The starting design was an antibody Fv that sat against a largely helical surface of ABC-three component system middle component 6 from Vibrionaceae, making nearly all its contacts through the VH loops. All structures and outcomes described here were computed, not measured. Residues are numbered sequentially along each chain.

Target sequence: MYKLIETSENIEYSLPVIGANIITIIKSSKKRMTVYELLNKISKNHPSYGENRVMQSLVFLYAINAIDLKEPYIEVSDDN

Starting design: VH: QITLKESGPTLVKPTQTLTLTCTVSGFSIILLIFHWIRQPPGKALEWLGVIWRSGKTDYNAAFMSRLTITKDNSKNQVVLTMNNMDPVDTATYYCARDLYGLGVMDYWGQGTLVTVSS VL: DIQMTQSPSSLSASVGDRVTITCKASQDIYNKLAWYQQKPGKAPKLLIYDATTLQTGVPDRFSGSGYGTDFTFTISSLQPEDIATYFCQQAYSLPLTFGQGTKLEIK

Predicted starting complex, target first:
């Protein structure tokens, strides 16, 4: 391997793990959830994540079509 | 940490088109909502318009005939275009992030003073 | 459009004083009111939203109250760094509209 760039971080703070927690929160909600409401719930459940990493995970989920925007709501996508 | 910075010309002649670019660092803008707001010297803030997550826009009716807001997700930029500038449009122009759809702005750029004169 | 009428237009107070600024909306905006601080040559800074909710990192000497059309912003004990212009903004409907501001000085 000529070029291997790897930064070891705590896997609990990885974008896919944070993304899984986001999906769990959205799916467990009895009502439609706004981005603001989601961020509030994440900050209570996982105060160590920080806004930046949570938003990066949301962008990741959006990019892989795991979530959809139904303004003002964010929903788990049915497409797969 | 998110930062916003407005860039573009600081002097514009009457009738010319103003283009201002808000460059966003620290966050992807794909899921963010942005406003453009201006402040004439010594006067109140004046809301110009919003661009939603989807790229849809809403404009202040007083400006909507000459105002366009666009969002370039790949460059992480929000762009304001305002046609037919007039000396009364002299103001400091701000881009600002909406607090996740609440209609309040939690992060602002530093602002750029645009002077419209011959 | 919703007009926001703010008073007083300027105010001078001593360090340690309780300072009160009011904002009146031309129609019911429920609790959809924000307060901003703007220092000379700087962008506004969000202090309070939804009439009473303090933005993260804002000192608790700042508070807001009100509902409907009449709103109040309070600094419980004025500090030297609180010299600024303060304005309200309604977030109930587009276009978003702002008060003209209250210039606060230390005497």
């Amino acid at each position: 391997m000529y070029k291997l760039i790897e930064t070891s971080e705590n896997i609990e703070y990885s974008l896919p793990v944070i993304g899984a927690n986001i999906i769990t929160i959205i799916k467990s909600s009895k009502k439609r959830m706004t981005v603001y409401e989601l961020l509030n719930k994440i900050s209570k459940n996982h105060p160590s994540y920080g806004e930046n990493r949570v938003m990066q995970s949301l962008v990741f989920l959006y990019a892989i079509n795991a979530i959809d925007l139904k303004e003002p709501y964010i929903e788990v996508s049915d497409d797969n | 940490q998110i930062t916003l910075k407005e860039s573009g010309p600081t002097l514009v002649k009457p009738t010319q088109t103003l283009t201002l670019t808000c460059t966003v660092s620290g966050f992807s803008i794909i899921l963010l909502i942005f406003h453009w707001i201006r402040q004439p010297p010594g006067k109140a803030l004046e809301w110009l318009g919003v661009i939603w997550r989807s790229g849809k826009t809403d404009y202040n009716a007083a400006f909507m005939s000459r105002l366009t807001i666009t969002k370039d997700n790949s460059k992480n930029q929000v762009v304001l275009t305002m046609n037919n500038m007039d000396p009364v449009d002299t103001a400091t122009y701000y881009c600002a992030r909406d607090l996740y759809g609440l209609g309040v702005m939690d992060y602002w750029g530093q602002g750029t003073l645009v002077t419209v004169s011959s | 459009d919703i007009q926001m009428t703010q008073s007083p237009s300027s105010l001078s107070a001593s360090v340690g004083d309780r300072v009160t600024i009011t904002c009146k909306a031309s129609q019911d905006i429920y609790n959809k009111l924000a307060w901003y601080q703007q220092k000379p040559g700087k962008a506004p800074k969000l202090l309070i939203y939804d009439a009473t909710t303090l933005q993260t990192g804002v000192p608790d000497r700042f508070s807001g109250s009100g509902y409907g059309t009449d709103f109040t912003f309070t600094i419980s004990s004025l500090q030297p760094e609180d010299i600024a212009t303060y304005f309200c903004q309604q977030a109930y409907s587009l276009p978003l509209t702002f008060g003209q501001g209250t210039k606060l000085e230390i005497k």

In CDR-H1, VH Phe27 lay against target Glu51, Asn52 and Met55, while VH Ser28, Ile30 and Leu31 covered a hydrophobic patch formed by target Leu58, Val59 and Tyr62. From CDR-H2, VH Arg53 reached target Val35, Leu69 and Glu71. In CDR-H3, VH Arg97 and Tyr100 converged on target Glu51, with the like-charged VH Asp106 nearby. Target Tyr36 met VH Tyr100 and Leu102 and was hydrogen-bonded to VL Tyr49. Each new design was compared with its parent, the best design up to that point.

The first design combined VH Arg53 to Met with VH Asp58 to Ser and was predicted to bind far better than the parent. Methionine gave up the salt bridge to target Glu71 but kept the contacts with Val35 and Leu69 and packed against the glutamate itself. The backbones of VH Met53 and Ser54 also formed hydrogen bonds to Glu71, which may have been worth more than the ion pair. VH position 58 had no consistent target contact before or after. Both substitutions were carried forward.

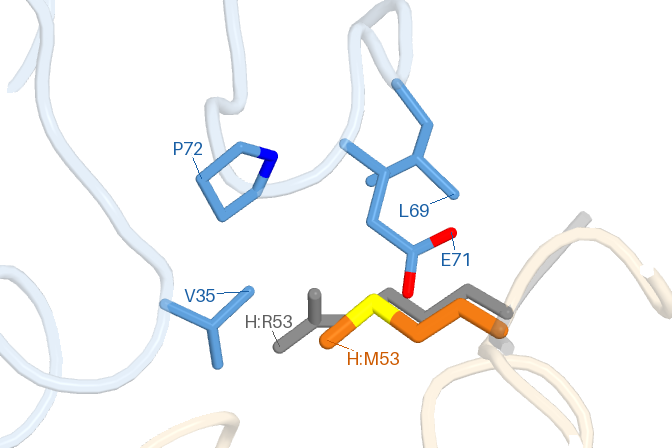
VH Arg53 to Met beside target Val35, Leu69, Glu71 and Pro72, with the old side chain in gray, the new one in orange and the target residues in blue. Only one of the repeated predictions is pictured each time, with dashes for its possible hydrogen bonds; a bond that most other predictions lack is treated as absent in the text.

The binder was next modified through VH Met53 to Leu, and its predicted affinity fell. Leucine retained the contacts with target Leu69 and Glu71, including the backbone hydrogen bond, but lost Val35. Its shorter, branched side chain probably could not span the site as methionine did.

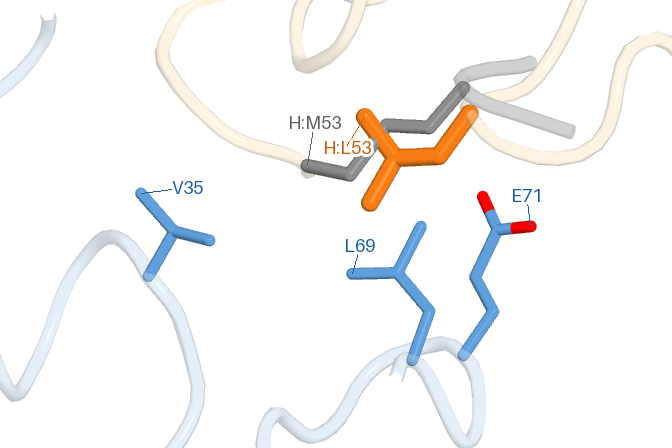
VH Met53 to Leu, with target Val35, Leu69 and Glu71.

A design carrying VH Gly26 to Thr and VH Trp52 to Arg performed on par with the parent in the predictions. The glycine backbone had been hydrogen-bonded to target Asn52, which threonine only grazed. Conversely, arginine rested against target Glu71 more fully than tryptophan had, and VL Tyr49 gained packing against target Tyr36. The loss and gains may have cancelled, and the parent was retained.

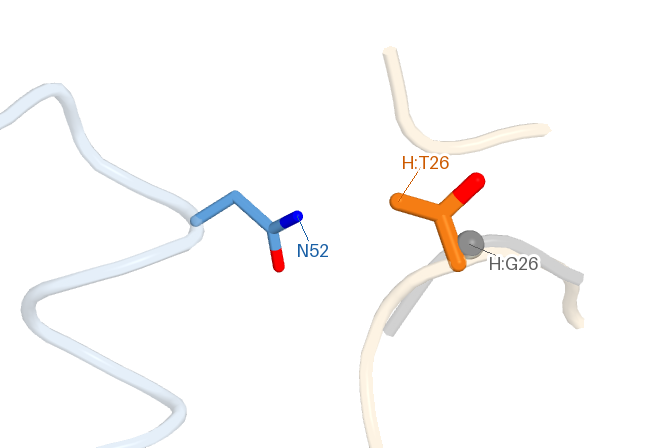
VH Gly26 to Thr, with target Asn52.

Introducing VH Arg97 to Tyr sharply lowered predicted binding. Arginine had formed a salt bridge with target Glu51, which a neutral ring could not reproduce. Loss of that charge pairing was a plausible cause, although the variant could not be placed reliably on the target and its contacts remained unknown.

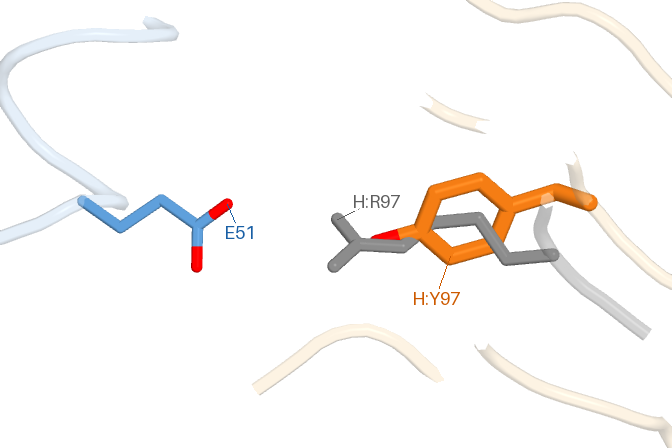
VH Arg97 to Tyr, with target Glu51.

With VH Ile30 to Thr, computed binding stayed about level with the parent. Isoleucine had lain against target Tyr62, and threonine touched both Tyr62 and Val59. The position appeared to tolerate a smaller, more polar side chain of similar branching, but the substitution was not kept.

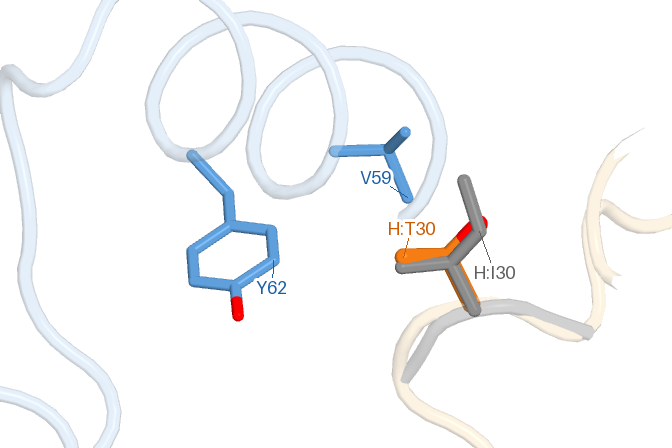
VH Ile30 to Thr, with target Val59 and Tyr62.

Once VH Ser28 was changed to Met, the modelled interaction was strengthened. Serine had contacted only target Val59, whereas methionine also reached Gln56, and VH Ile30 now met Val59 as well. The longer nonpolar side chain probably covered this helical surface more completely. This design became the parent.

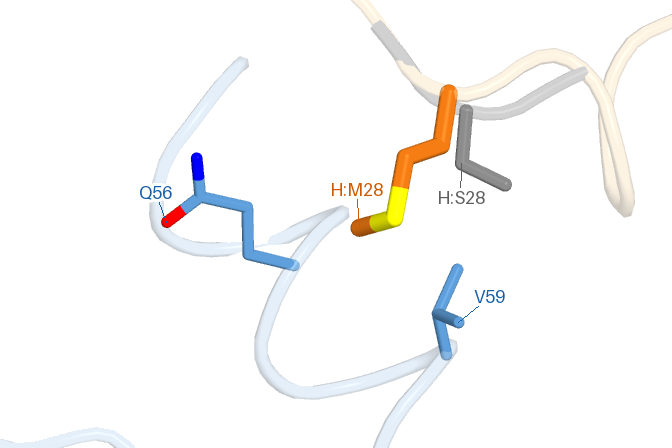
VH Ser28 to Met, with target Gln56 and Val59.

Pairing VH Trp52 to Tyr with VH Met53 to Arg gave far worse predicted binding than the parent. Tyrosine scarcely reached target Glu71, against which tryptophan had packed in this parent. Arginine recovered its salt bridge, but the backbone hydrogen bonds from VH positions 53 and 54 to Glu71 disappeared. Farther away, VH Gly26 lost its bond to target Asn52, VH Met28 left target Gln56, and VH Asp106 approached the like charge of target Glu51, suggesting a shift across the interface.

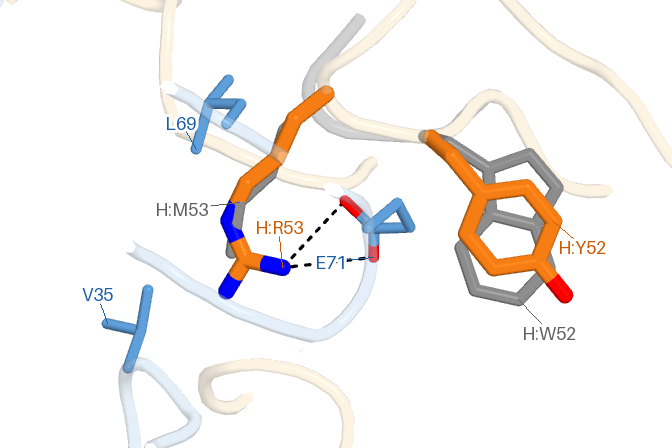
VH Met53 to Arg and VH Trp52 to Tyr, with target Val35, Leu69 and Glu71.

When the binder was altered through VH Leu99 to Trp, its expected affinity fell steeply. Leucine had packed against target Tyr36, but tryptophan made only glancing contact, and the hydrogen bond from VL Tyr49 to Tyr36 was lost. The bulky indole apparently fitted poorly where VH and VL both met the target.

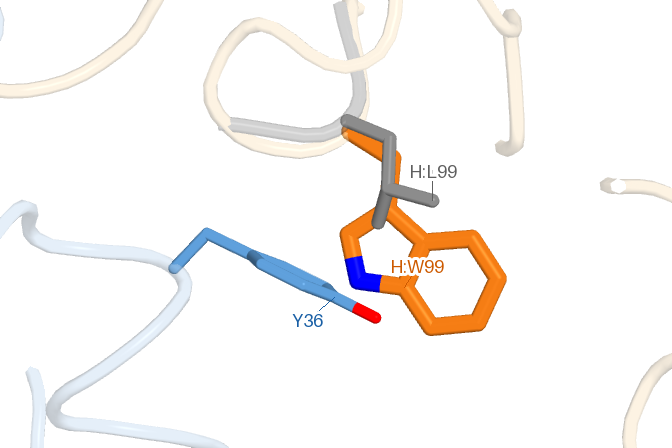
VH Leu99 to Trp, with target Tyr36.

The design with VH Leu31 to Asp and VH Leu32 to Val was predicted to perform far worse than the parent. VH Leu31 had nestled against target Leu58, Val59 and Tyr62, while VH Leu32 only brushed target Met55. No dependable binding arrangement emerged for the variant. A carboxylate would be costly to bury on that hydrophobic patch, making aspartate the likelier cause, though neither substitution was tested alone.

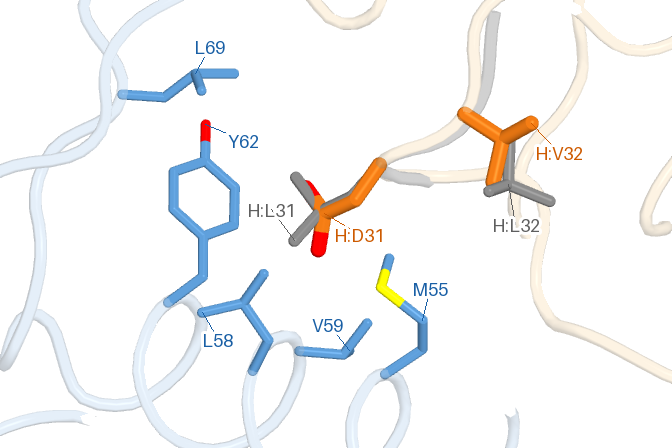
VH Leu31 to Asp and VH Leu32 to Val, laid onto the parent's pose, with target Met55, Leu58, Val59, Tyr62 and Leu69.

Introducing VH Met53 to Ile together with VH Arg97 to His greatly reduced computed binding. The modelled complex was too uncertain to assign new contacts. Isoleucine may have lacked methionine's reach across target Val35, Leu69 and Glu71, and histidine, shorter than arginine and mostly neutral, was unlikely to maintain the salt bridge to target Glu51.

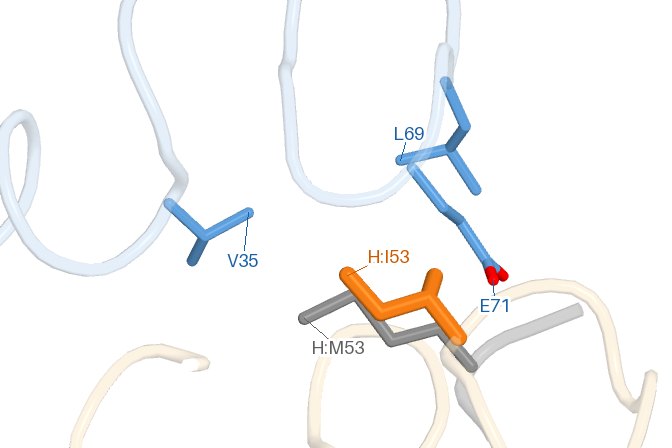
VH Met53 to Ile, with target Val35, Leu69 and Glu71.

With VH Ser54 to Gly and VL Leu94 to Tyr, predicted binding rose above that of the parent. Glycine kept serine's backbone hydrogen bond to target Glu71, and neither residue at VL position 94 engaged the target consistently, so the contacts did not explain the gain. Glycine may have eased the backbone geometry of CDR-H2, but an indirect effect from VL was also possible. Both substitutions passed into the new parent.

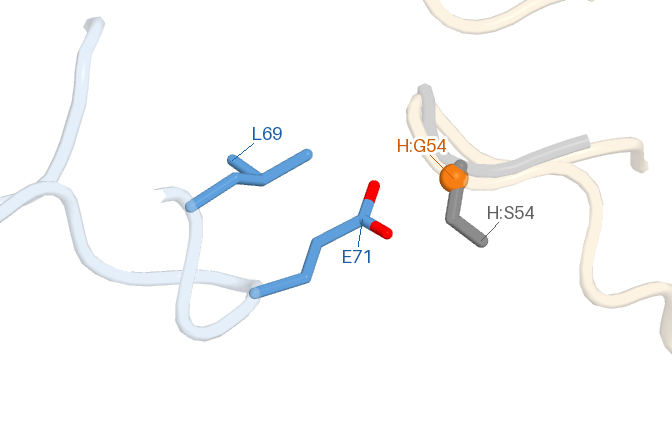
VH Ser54 to Gly, with target Leu69 and Glu71.

Once VH Met28 to Asp and VH Gly54 to Asp were made, the modelled interaction was severely undermined. VH Asp28 still touched target Val59, but presented a charge to a nonpolar side chain. VH Asp54 kept the backbone hydrogen bond to target Glu71 while bringing its own negative charge close to it. Desolvation at one site and repulsion at the other could each have contributed.

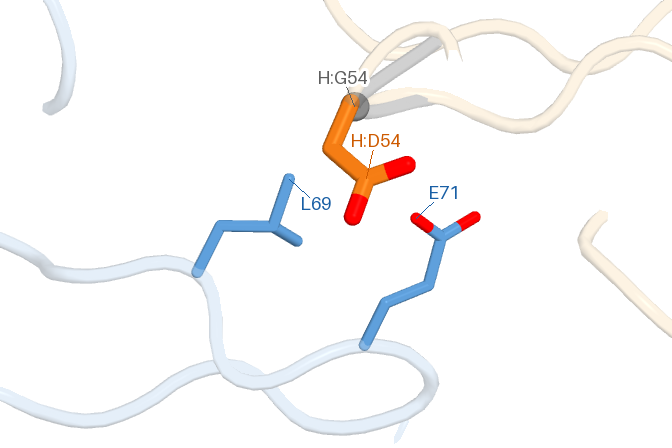
VH Gly54 to Asp, with target Leu69 and Glu71.

Combining VH Leu32 to Val with VH Tyr100 to Thr left predicted binding far worse than in the parent. Valine, like leucine, hardly contacted target Met55. Tyrosine, however, had packed against target Val35, Tyr36, Leu39, Glu51 and Met55 and hydrogen-bonded to Glu51, whereas threonine reached only Tyr36. VH Gly26 and Phe27 also lost target Asn52, VH Met53 exchanged target Val35 for Pro72, and VH Leu31 gained target Leu69. Removal of the central aromatic ring seemed the more probable cause.

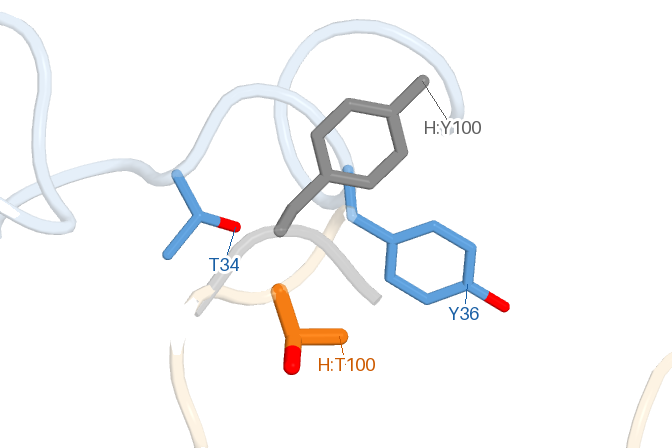
VH Tyr100 to Thr, with the parent laid onto the new pose beside target Thr34 and Tyr36.

The binder was then modified through VH Trp52 to Tyr and VH Met53 to Leu, and its computed affinity dropped by a wide margin. Tyrosine preserved the packing against target Glu71, but leucine lost both Val35 and the backbone hydrogen bond to Glu71. Elsewhere, VH Leu31 traded target Tyr62 for Leu69, VH Gly26 lost its bond to target Asn52, and VH Leu99 left target Tyr36. A poorer fit at CDR-H2 seemed to have unsettled the other VH loops.

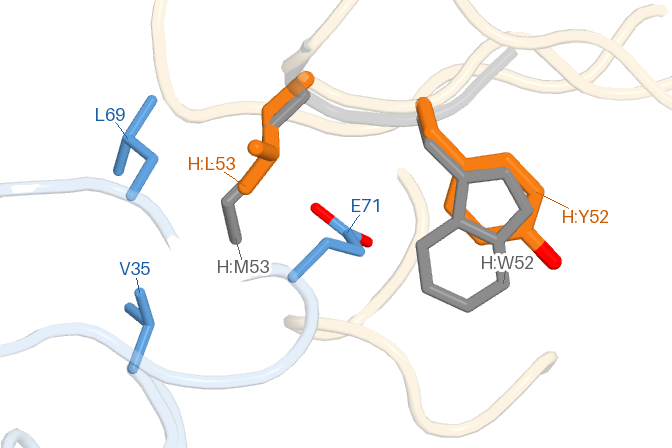
VH Met53 to Leu and VH Trp52 to Tyr, with target Val35, Leu69 and Glu71.

The design carrying VH Met53 to Arg alone was predicted to perform far worse than the parent. Arginine touched target Val35 and Leu69 and formed its salt bridge with Glu71, but the backbone hydrogen bonds from VH positions 53 and 54 were again lost. This isolated reversal supported methionine as the main source of the first design's gain, and suggested that the glutamate was better held by the loop backbone than by an opposing charge.

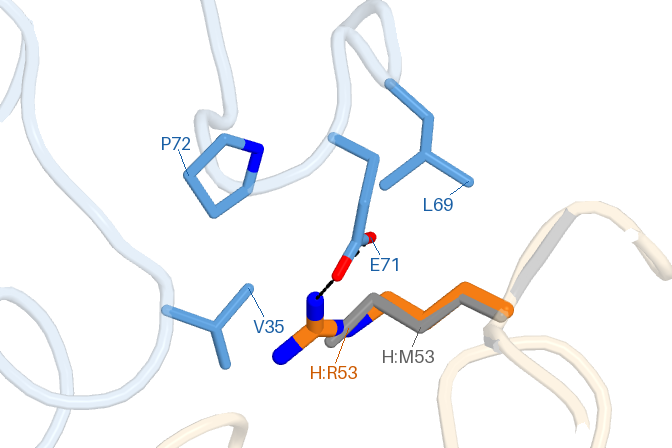
VH Met53 to Arg, with target Val35, Leu69, Glu71 and Pro72.

The best design overall carried VH Ser28 to Met, Arg53 to Met, Ser54 to Gly and Asp58 to Ser, together with VL Leu94 to Tyr. It was predicted to bind far better than the starting design, and its interface was modelled with confidence.

Final design: VH: QITLKESGPTLVKPTQTLTLTCTVSGFMIILLIFHWIRQPPGKALEWLGVIWMGGKTSYNAAFMSRLTITKDNSKNQVVLTMNNMDPVDTATYYCARDLYGLGVMDYWGQGTLVTVSS VL: DIQMTQSPSSLSASVGDRVTITCKASQDIYNKLAWYQQKPGKAPKLLIYDATTLQTGVPDRFSGSGYGTDFTFTISSLQPEDIATYFCQQAYSYPLTFGQGTKLEIK

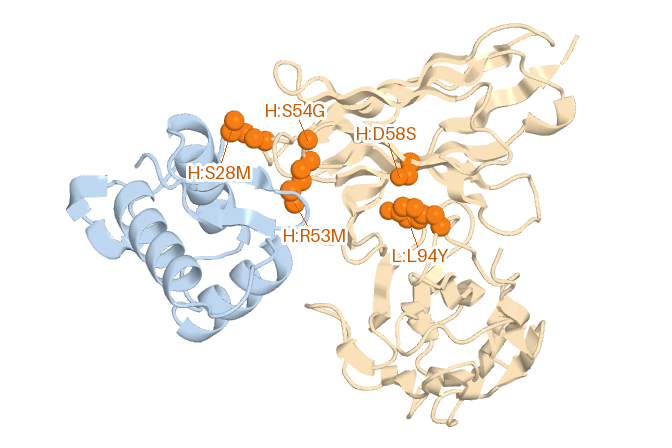
The final complex, with the target in pale blue, the binder in pale orange and the side chains that differ from the start as orange spheres.

Taken together, the predictions favored a binder that covered this target's nonpolar patches and treated its two interface glutamates differently. Target Glu51 was best met by a positive charge at VH position 97 and a large, hydrogen-bonding aromatic at VH 100. Target Glu71 was best met by the CDR-H2 backbone, with a flexible, unbranched methionine at VH 53 extending to target Val35 and Leu69, and a small, uncharged residue at VH 54. Around target Val59, the preferred arrangement had hydrophobic side chains at VH 28 and 31, while VH 30 accepted isoleucine or threonine. Target Tyr36 was suited by a moderately sized leucine at VH 99 and a hydrogen bond from VL Tyr49. The predictions disfavored arginine or leucine at VH 53, tyrosine at VH 97 and tryptophan at VH 99. On the weaker evidence of paired substitutions, they also argued against shrinking VH Tyr100 or placing aspartate at VH 28, 31 or 54.